The target was the sulfur carrier protein ThiS from Chlorobiaceae.

Target sequence: MICITLNGEKREFPSGSSVADLLKLECAALQKVAVVVNENIVRADERASVMLQDNDQVEILVFAGGG

Starting antibody Fv, with VH and VL each numbered sequentially: VH: QVQLVQSGAEVKKPGASVKVSCKASGYISTTSDIHWVRQAPGQRLEWMGWILLYSGRTRYSQKFQDRVTITRDTSTTTAYMELSSLRSEDTAVYYCALYLRSDNDEIKAIWGQGTMVTVSS VL: DIVMTQSPDSLAVSLGERATINCKSSQSLDSGYDDDFLLAWYQQKPGQPPNLLIYWGSTRASGVPDRFSGSGSGTDFTLTISSLQAEDVAVYYCHQYYGLTATFGGGTKVEIK

Predicted structure:
């Protein structure tokens, strides 16, 4: 298990989880988001290949939050 | 509905600082971000920076990064923009803005009414 | 910062005629989500905050008349007003919003010829 910070809150994920895996679990209802990992944007087409690491700082940025 | 209510107009002297507040009312998600945008009289819109309300993470425009600080208070859902070392060219209307995504994935932009900051000697 | 360049700076168009505003970004605004681009168009009238017209490059915001359309891809984007009405006299801004930074174009003033 690895521990990351997602939008300011601690989260645990299996070791070897990708950014794409994070989005499937945390944001299934959201579409069209920006993802920033440790100050670096991770584009949608690279998310399956970018792996989360322990203590990663991840932010999901949207045009809007849901109501 | 969500509304952004900004603090009142301010008159400042060169070299001073100004801190503008922007209170969000209504439901705000953990992914909500507040942008600060200014507009000098007769001039273009200028983006200054944004803050993610719950994490406190910020990004700043290169033009303003040395003089602007954006903060927030999560307990009141309020963002603050502080601009230091004011000059006469900082006279502008300062806006906060928030984007909302509805249940059917529509985007709405919510803008505050603006705060006039006048810098004069 | 991503630089947004609008043209023209001003545009005079006869009532009922087409107005076309161009915007170029210094970097691709491709979201990675199919046909969506992280580009918006705003309309601003004097003394008012900007009003969102188009987001994701081509999606009209709720309540925006059908005569407004956004098009383009990558770095080149266009706002079209198919039949200019008197209430469309305003300044129009393109705006990139992707989460790292958000910048505006210089604006295009649209007037009745």

All structures and binding changes described here were computed predictions, not experimental observations.

The first trial combined VH T30K, VH R101S and VL Y98M, and the variant's affinity was estimated to be close to that of the starting design. VH Lys30 grazed target Asn7 and Glu9, VH Ser101 just reached target Gln31, and VL Met98 brushed target Ile41. The starting design had no reliable binding orientation for comparison, but such glancing contacts probably added little. It remained the parent sequence, on which the next trial was built.

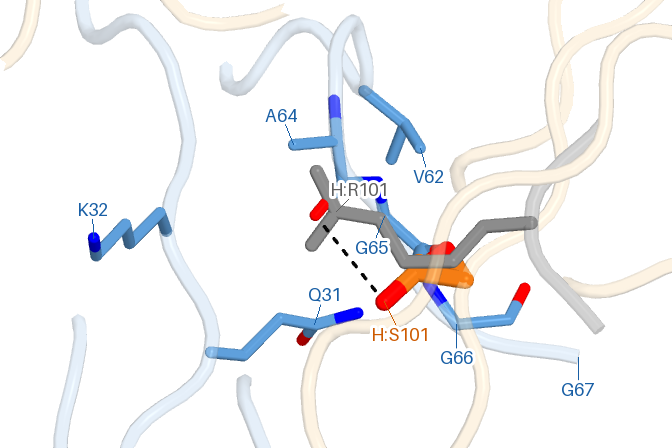
VH R101S near target Gln31, Lys32 and Val62, with the old side chain gray, the new one orange and target residues blue. The close-ups each come from a single predicted structure, whose polar contacts are dashed; the discussion ignores those that don't recur across predictions.

Once VH Y27M, L52F and R59G were made, the predicted interaction stayed much as in the parent sequence. These replacements removed a ring from CDR-H1, and added a ring and removed a positive charge in CDR-H2. Neither design could be placed confidently on the target, and the replacements were dropped.

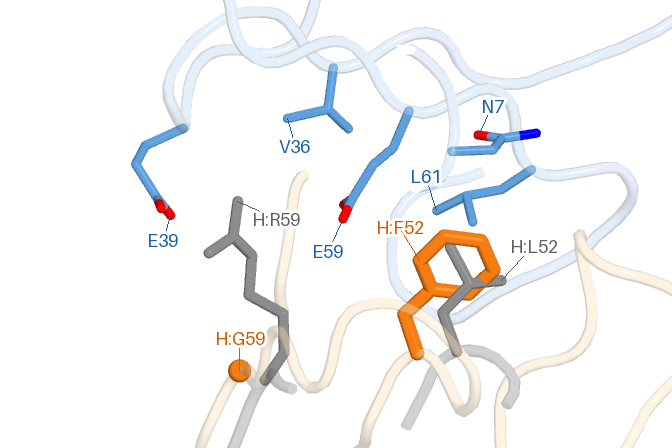
VH L52F and R59G, with target Glu39, Glu59 and Leu61.

VH L100P with VL L100F was likely detrimental to binding relative to the parent sequence. Proline restricts the backbone and phenylalanine adds bulk, so either could have disturbed its CDR3 loop, but there was no dependable complex in which to check this.

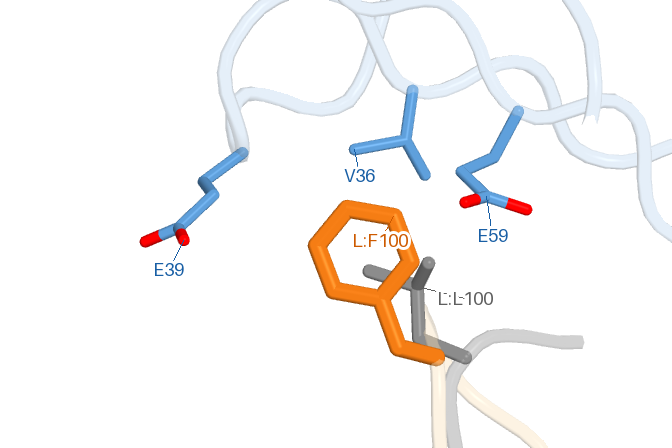
VL L100F beside target Val36, Glu39 and Glu59, with the old binder superimposed on the new pose.

The predicted consequence of VH S55P, VH R101L and VL Y98M was weakened binding. Each exchanged a side chain capable of hydrogen bonding for a nonpolar one. The orientation remained uncertain, so the loss could not be traced to any contact.

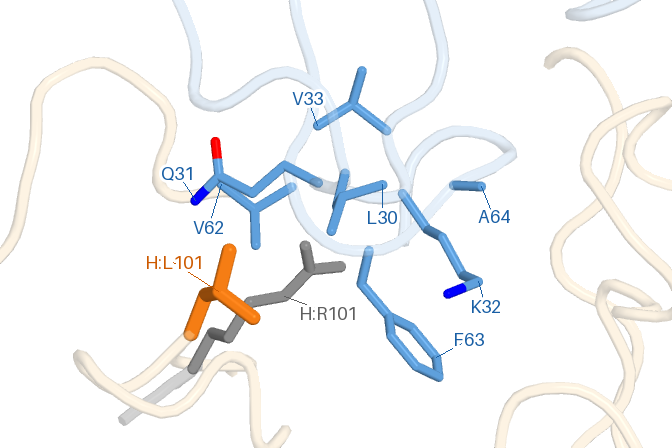
VH R101L, with target Leu30 to Val33 and Val62 to Ala64.

With VH L100T and VL D36N, affinity was estimated to be higher than that of the parent sequence. The Fv now took up a defined position, with VL Asn36 of CDR-L1 against target Lys32 and VH Thr100 of CDR-H3 just reaching target Val62. These modest contacts did not explain the gain, and neither replacement was tested alone. The variant became the parent sequence.

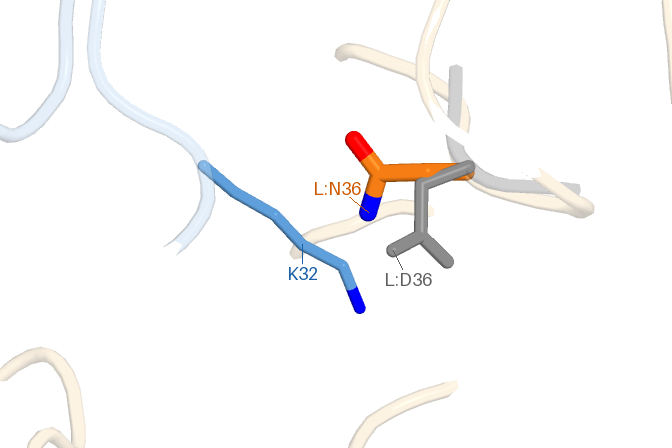
VL D36N beside target Lys32.

Once VH S55N, VH D105S and VL Y33H were introduced, the modelled interaction was undermined. In the parent sequence, VH Ser55 rested on target Asn7, while VH Asp105 lay against target Leu30 and Gln31 and hydrogen-bonded to the latter's backbone. VL Tyr33 packed against target Lys32 and Ala44 and hydrogen-bonded to target Arg47. The variant had no well-defined orientation, perhaps because the shorter serine and histidine could not reach the same partners.

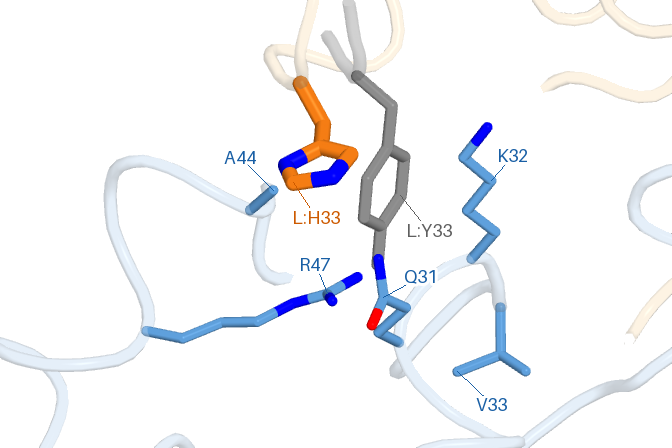
VL Y33H, with target Lys32, Ala44 and Arg47.

VH S55H, VL G32S and VL N36K together were predicted to be detrimental to binding. The original residues had met target Asn7, Arg43 (only marginally) and Lys32, respectively, whereas the variant could not be placed reliably. A lysine at VL 36 would have faced the like charge of target Lys32, a plausible cause, although the other replacements may also have contributed.

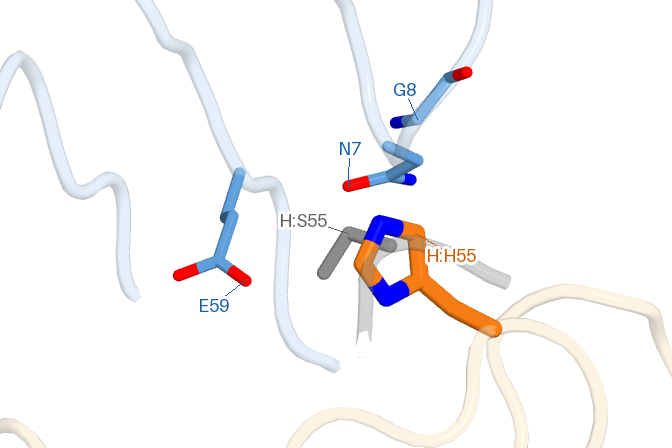
VH S55H, with target Asn7, Gly8 and Glu59.

The computed consequence of VH T100E, VL N36D and VL G99S was greatly strengthened binding. The restored VL Asp36 formed a salt bridge with target Lys32, where asparagine had merely packed, which suggested that the earlier gain had owed more to removing VH Leu100. VH Glu100 still only grazed target Val62, and VL Ser99 kept the main-chain hydrogen bond that glycine had made with target Gly65.

Elsewhere, CDR-H1 engaged more closely. VH Thr31 gained a main-chain hydrogen bond with target Val62, and VH Asp33 now packed against target Leu61 and bonded to the backbone of target Phe63. The new contacts apparently outweighed the loss of VH Asp105's packing against target Leu30 and of the hydrogen bonds from VL Tyr33 and Tyr98 to target Arg47 and Arg43, respectively. No single replacement could be credited, and all three passed into the parent sequence.

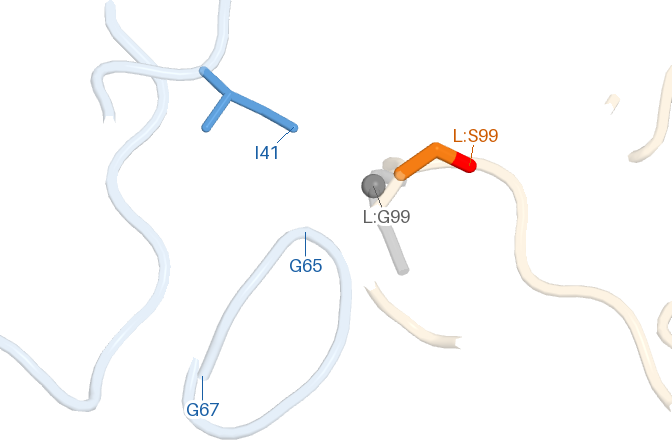
VL G99S, with target Ile41, Gly65 and Gly67.

The affinity of the variant carrying VH R101K, VH S102G and VL Y97F was estimated to exceed that of the parent sequence. VH Lys101 kept arginine's hydrogen bond to the backbone of target Lys32 and added packing against target Val62. VH 102 made no persistent contact as either residue. VL Phe97, like the tyrosine, lay against target Phe63 and made main-chain hydrogen bonds with target Gly65 and Gly66, so the hydroxyl seemed dispensable. VH Tyr99 also gained packing against target Val62, and VH Asp105 a bond to the backbone of target Lys32. Glycine may have let CDR-H3 settle more closely, though its effect was not isolated. This variant became the parent sequence.

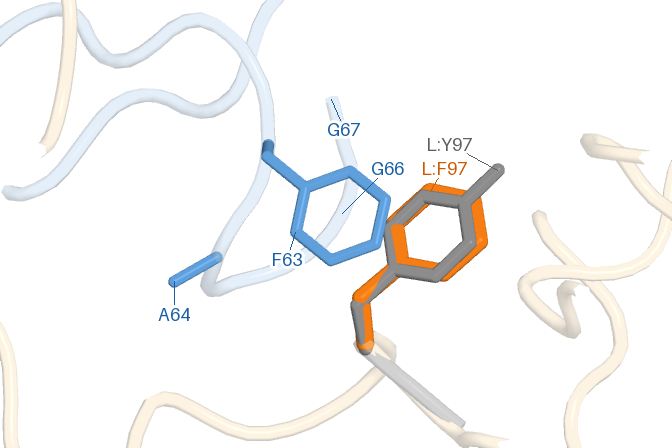
VL Y97F, with target Phe63, Ala64, Gly66 and Gly67.

Once VH T31N and VL S31D were made, the predicted interaction weakened. VH Asn31 preserved threonine's packing against target Ile60 and its main-chain bond with target Val62. VL Asp31 brushed target Lys32 and Arg43, where serine had made no lasting contact, but formed no salt bridge. VL Leu100 lost its packing against target Gly65, and beyond that the contacts offered little explanation.

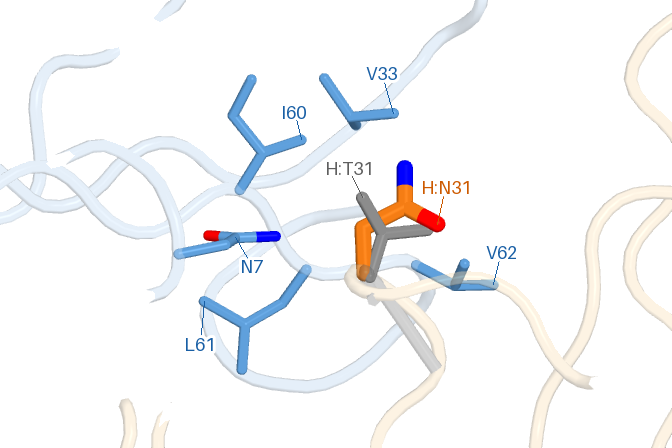
VH T31N, with target Ile60, Leu61 and Val62.

VH D33Y, VH I107V and VL F97Y were likely to be highly detrimental to binding relative to the parent sequence. VH Tyr33 still bonded to the target backbone from Val62 to Ala64 and packed along it, but no longer met target Leu61. The shorter VH Val107 held target Phe63 and lost Val62, while VL Tyr97 kept its contacts and added target Gly67.

Nearby, VH Thr31 lost its main-chain bond with target Val62, VH Trp50 left target Ala64, and VH Ser55 left target Asn7. New contacts from VH Tyr54 to target Glu9 and from VL Tyr55 to target Phe63 apparently did not compensate. One reading was that a large ring at VH 33 had displaced its neighbours.

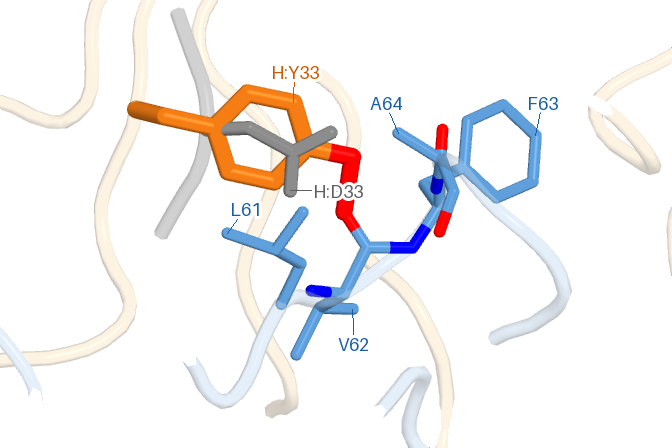
VH D33Y, with target Leu61 to Ala64.

The expected consequence of VH T31V, S32N and L52Y was much weaker binding. In the parent sequence, VH Thr31 engaged target Ile60 and Val62, VH Ser32 skimmed target Val62, and VH Leu52 lay across target Glu59 and Leu61. The variant had no reliable orientation. Extra bulk against this target strand may have crowded the interface, although the lost threonine hydroxyl could also have mattered.

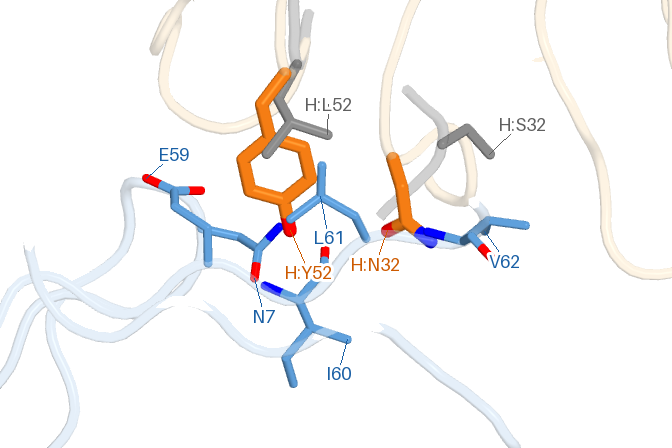
VH L52Y and S32N near target Asn7 and Glu59 to Val62, with the variant superimposed on the earlier design's pose.

With VH S32R, VH K101W and VL F97W, affinity was estimated to be far below that of the parent sequence. All three put larger side chains where the originals had met target Val62 or Phe63, and the Fv could no longer be positioned with confidence. There was probably too little room for this much added volume.

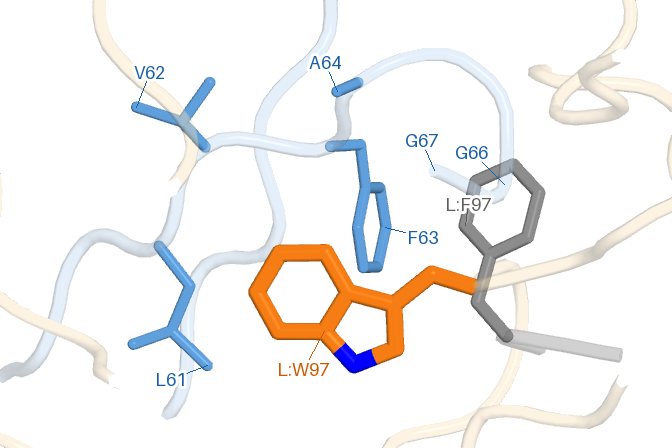
VL F97W, with target Leu61 to Ala64, Gly66 and Gly67.

Once VH K101R, VL S31D and VL S99G were made, the modelled interaction was severely undermined. The Fv adopted a different pose. VH Arg101 left target Lys32 and Val62 to pack against target Leu23 and Ala29, bonding to the backbone of target Ala28, Ala29 and Gln31 close to the like charge of target Arg47. VL 31, previously unengaged, now formed a salt bridge with target Lys32 and touched target Phe63. VL Gly99 only grazed target Ala64, without serine's main-chain bond to target Gly65. Both VH Arg101 and VL Gly99 had been compatible with the earlier pose, so suspicion fell on VL Asp31, although it was never tested alone.

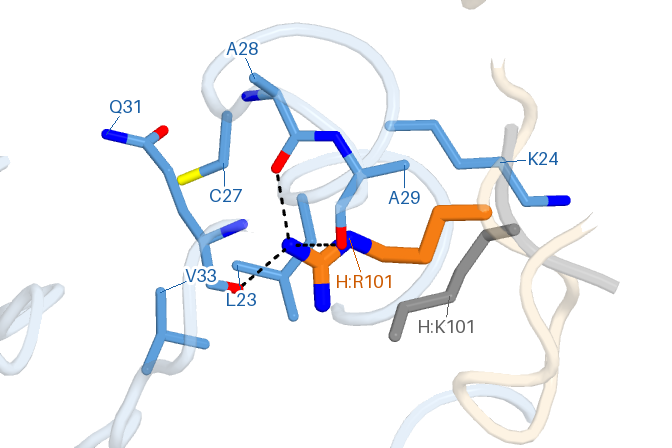
VH K101R near target Leu23, Ala28, Ala29 and Gln31, with the old binder superimposed on the new pose.

VH T31S, VH D105A and VL F97M were predicted to be strongly detrimental to binding. VH Ser31 kept threonine's contacts, but VH Ala105 lost aspartate's hold on target Gln31 and the Lys32 backbone. VL Met97 packed against target Phe63 and Ala64 but lacked the main-chain bonds to target Gly65 and Gly66, suggesting that the ring had helped position the loop. VH Asp33 also lost its packing against target Leu61 and its bonds to the backbone of target Val62 and Phe63, while VL Tyr33 regained its hydrogen bond to target Arg47.

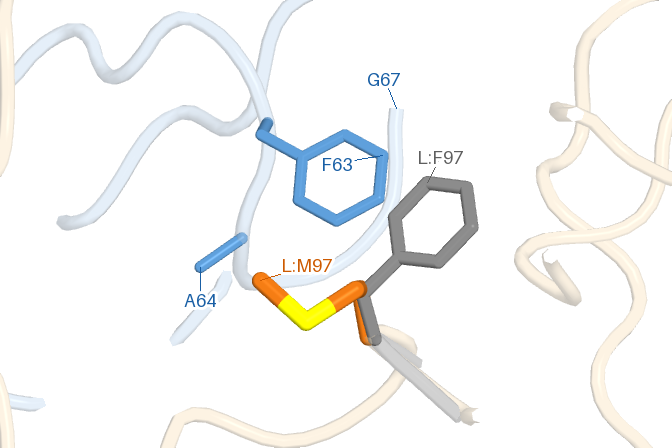
VL F97M, with target Phe63, Ala64 and Gly67.

The best design overall came from the ninth trial and was predicted to bind far better than the start, through a confidently modelled interface. It carried VH L100E, R101K and S102G, and VL Y97F and G99S, with VL 36 back at its original aspartate.

Final sequence: VH: QVQLVQSGAEVKKPGASVKVSCKASGYISTTSDIHWVRQAPGQRLEWMGWILLYSGRTRYSQKFQDRVTITRDTSTTTAYMELSSLRSEDTAVYYCALYEKGDNDEIKAIWGQGTMVTVSS VL: DIVMTQSPDSLAVSLGERATINCKSSQSLDSGYDDDFLLAWYQQKPGQPPNLLIYWGSTRASGVPDRFSGSGSGTDFTLTISSLQAEDVAVYYCHQFYSLTATFGGGTKVEIK

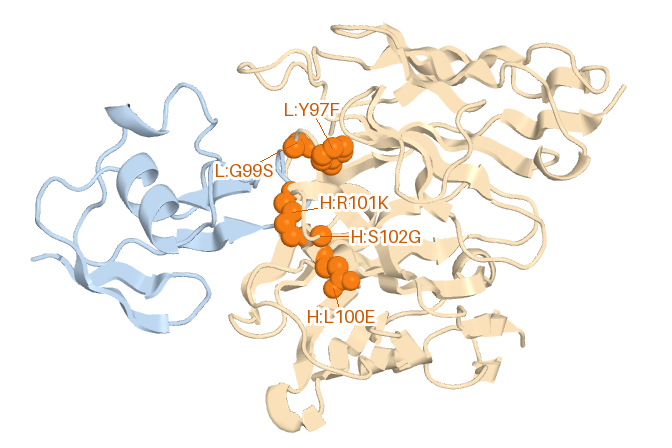
The final complex, with the target pale blue, the binder pale orange and side chains that differ from the start as orange spheres.

The predictions favored a binder that gripped the target's last strand and tail, Glu59 to Gly67, through backbone hydrogen bonds and close packing. The bonds came from compact polar residues, VH Thr31 and Asp33, and from the main chain of VL Phe97 and Ser99. The packing called for aromatic or aliphatic side chains: VH Trp50 and Leu52 on target Leu61, VH Tyr99 and Ile107 on target Val62 and Phe63, and a six-membered ring at VL 97 on target Phe63.

Around this core, the models favored complementary charge, with VL Asp34 and Asp36 facing target Lys32, and VH Arg57 and Arg59 facing the acidic patch of target Glu39 and Glu59, while VH Lys101 and Asp105 held the backbone of target Lys32. Because replacements always came in groups, the cautions were inferences, but the predictions argued against extra bulk at VH 32, 33 and 52, tryptophan at VH 101 or VL 97, methionine at VL 97, lysine at VL 36, aspartate at VL 31, and shortening VH Asp105.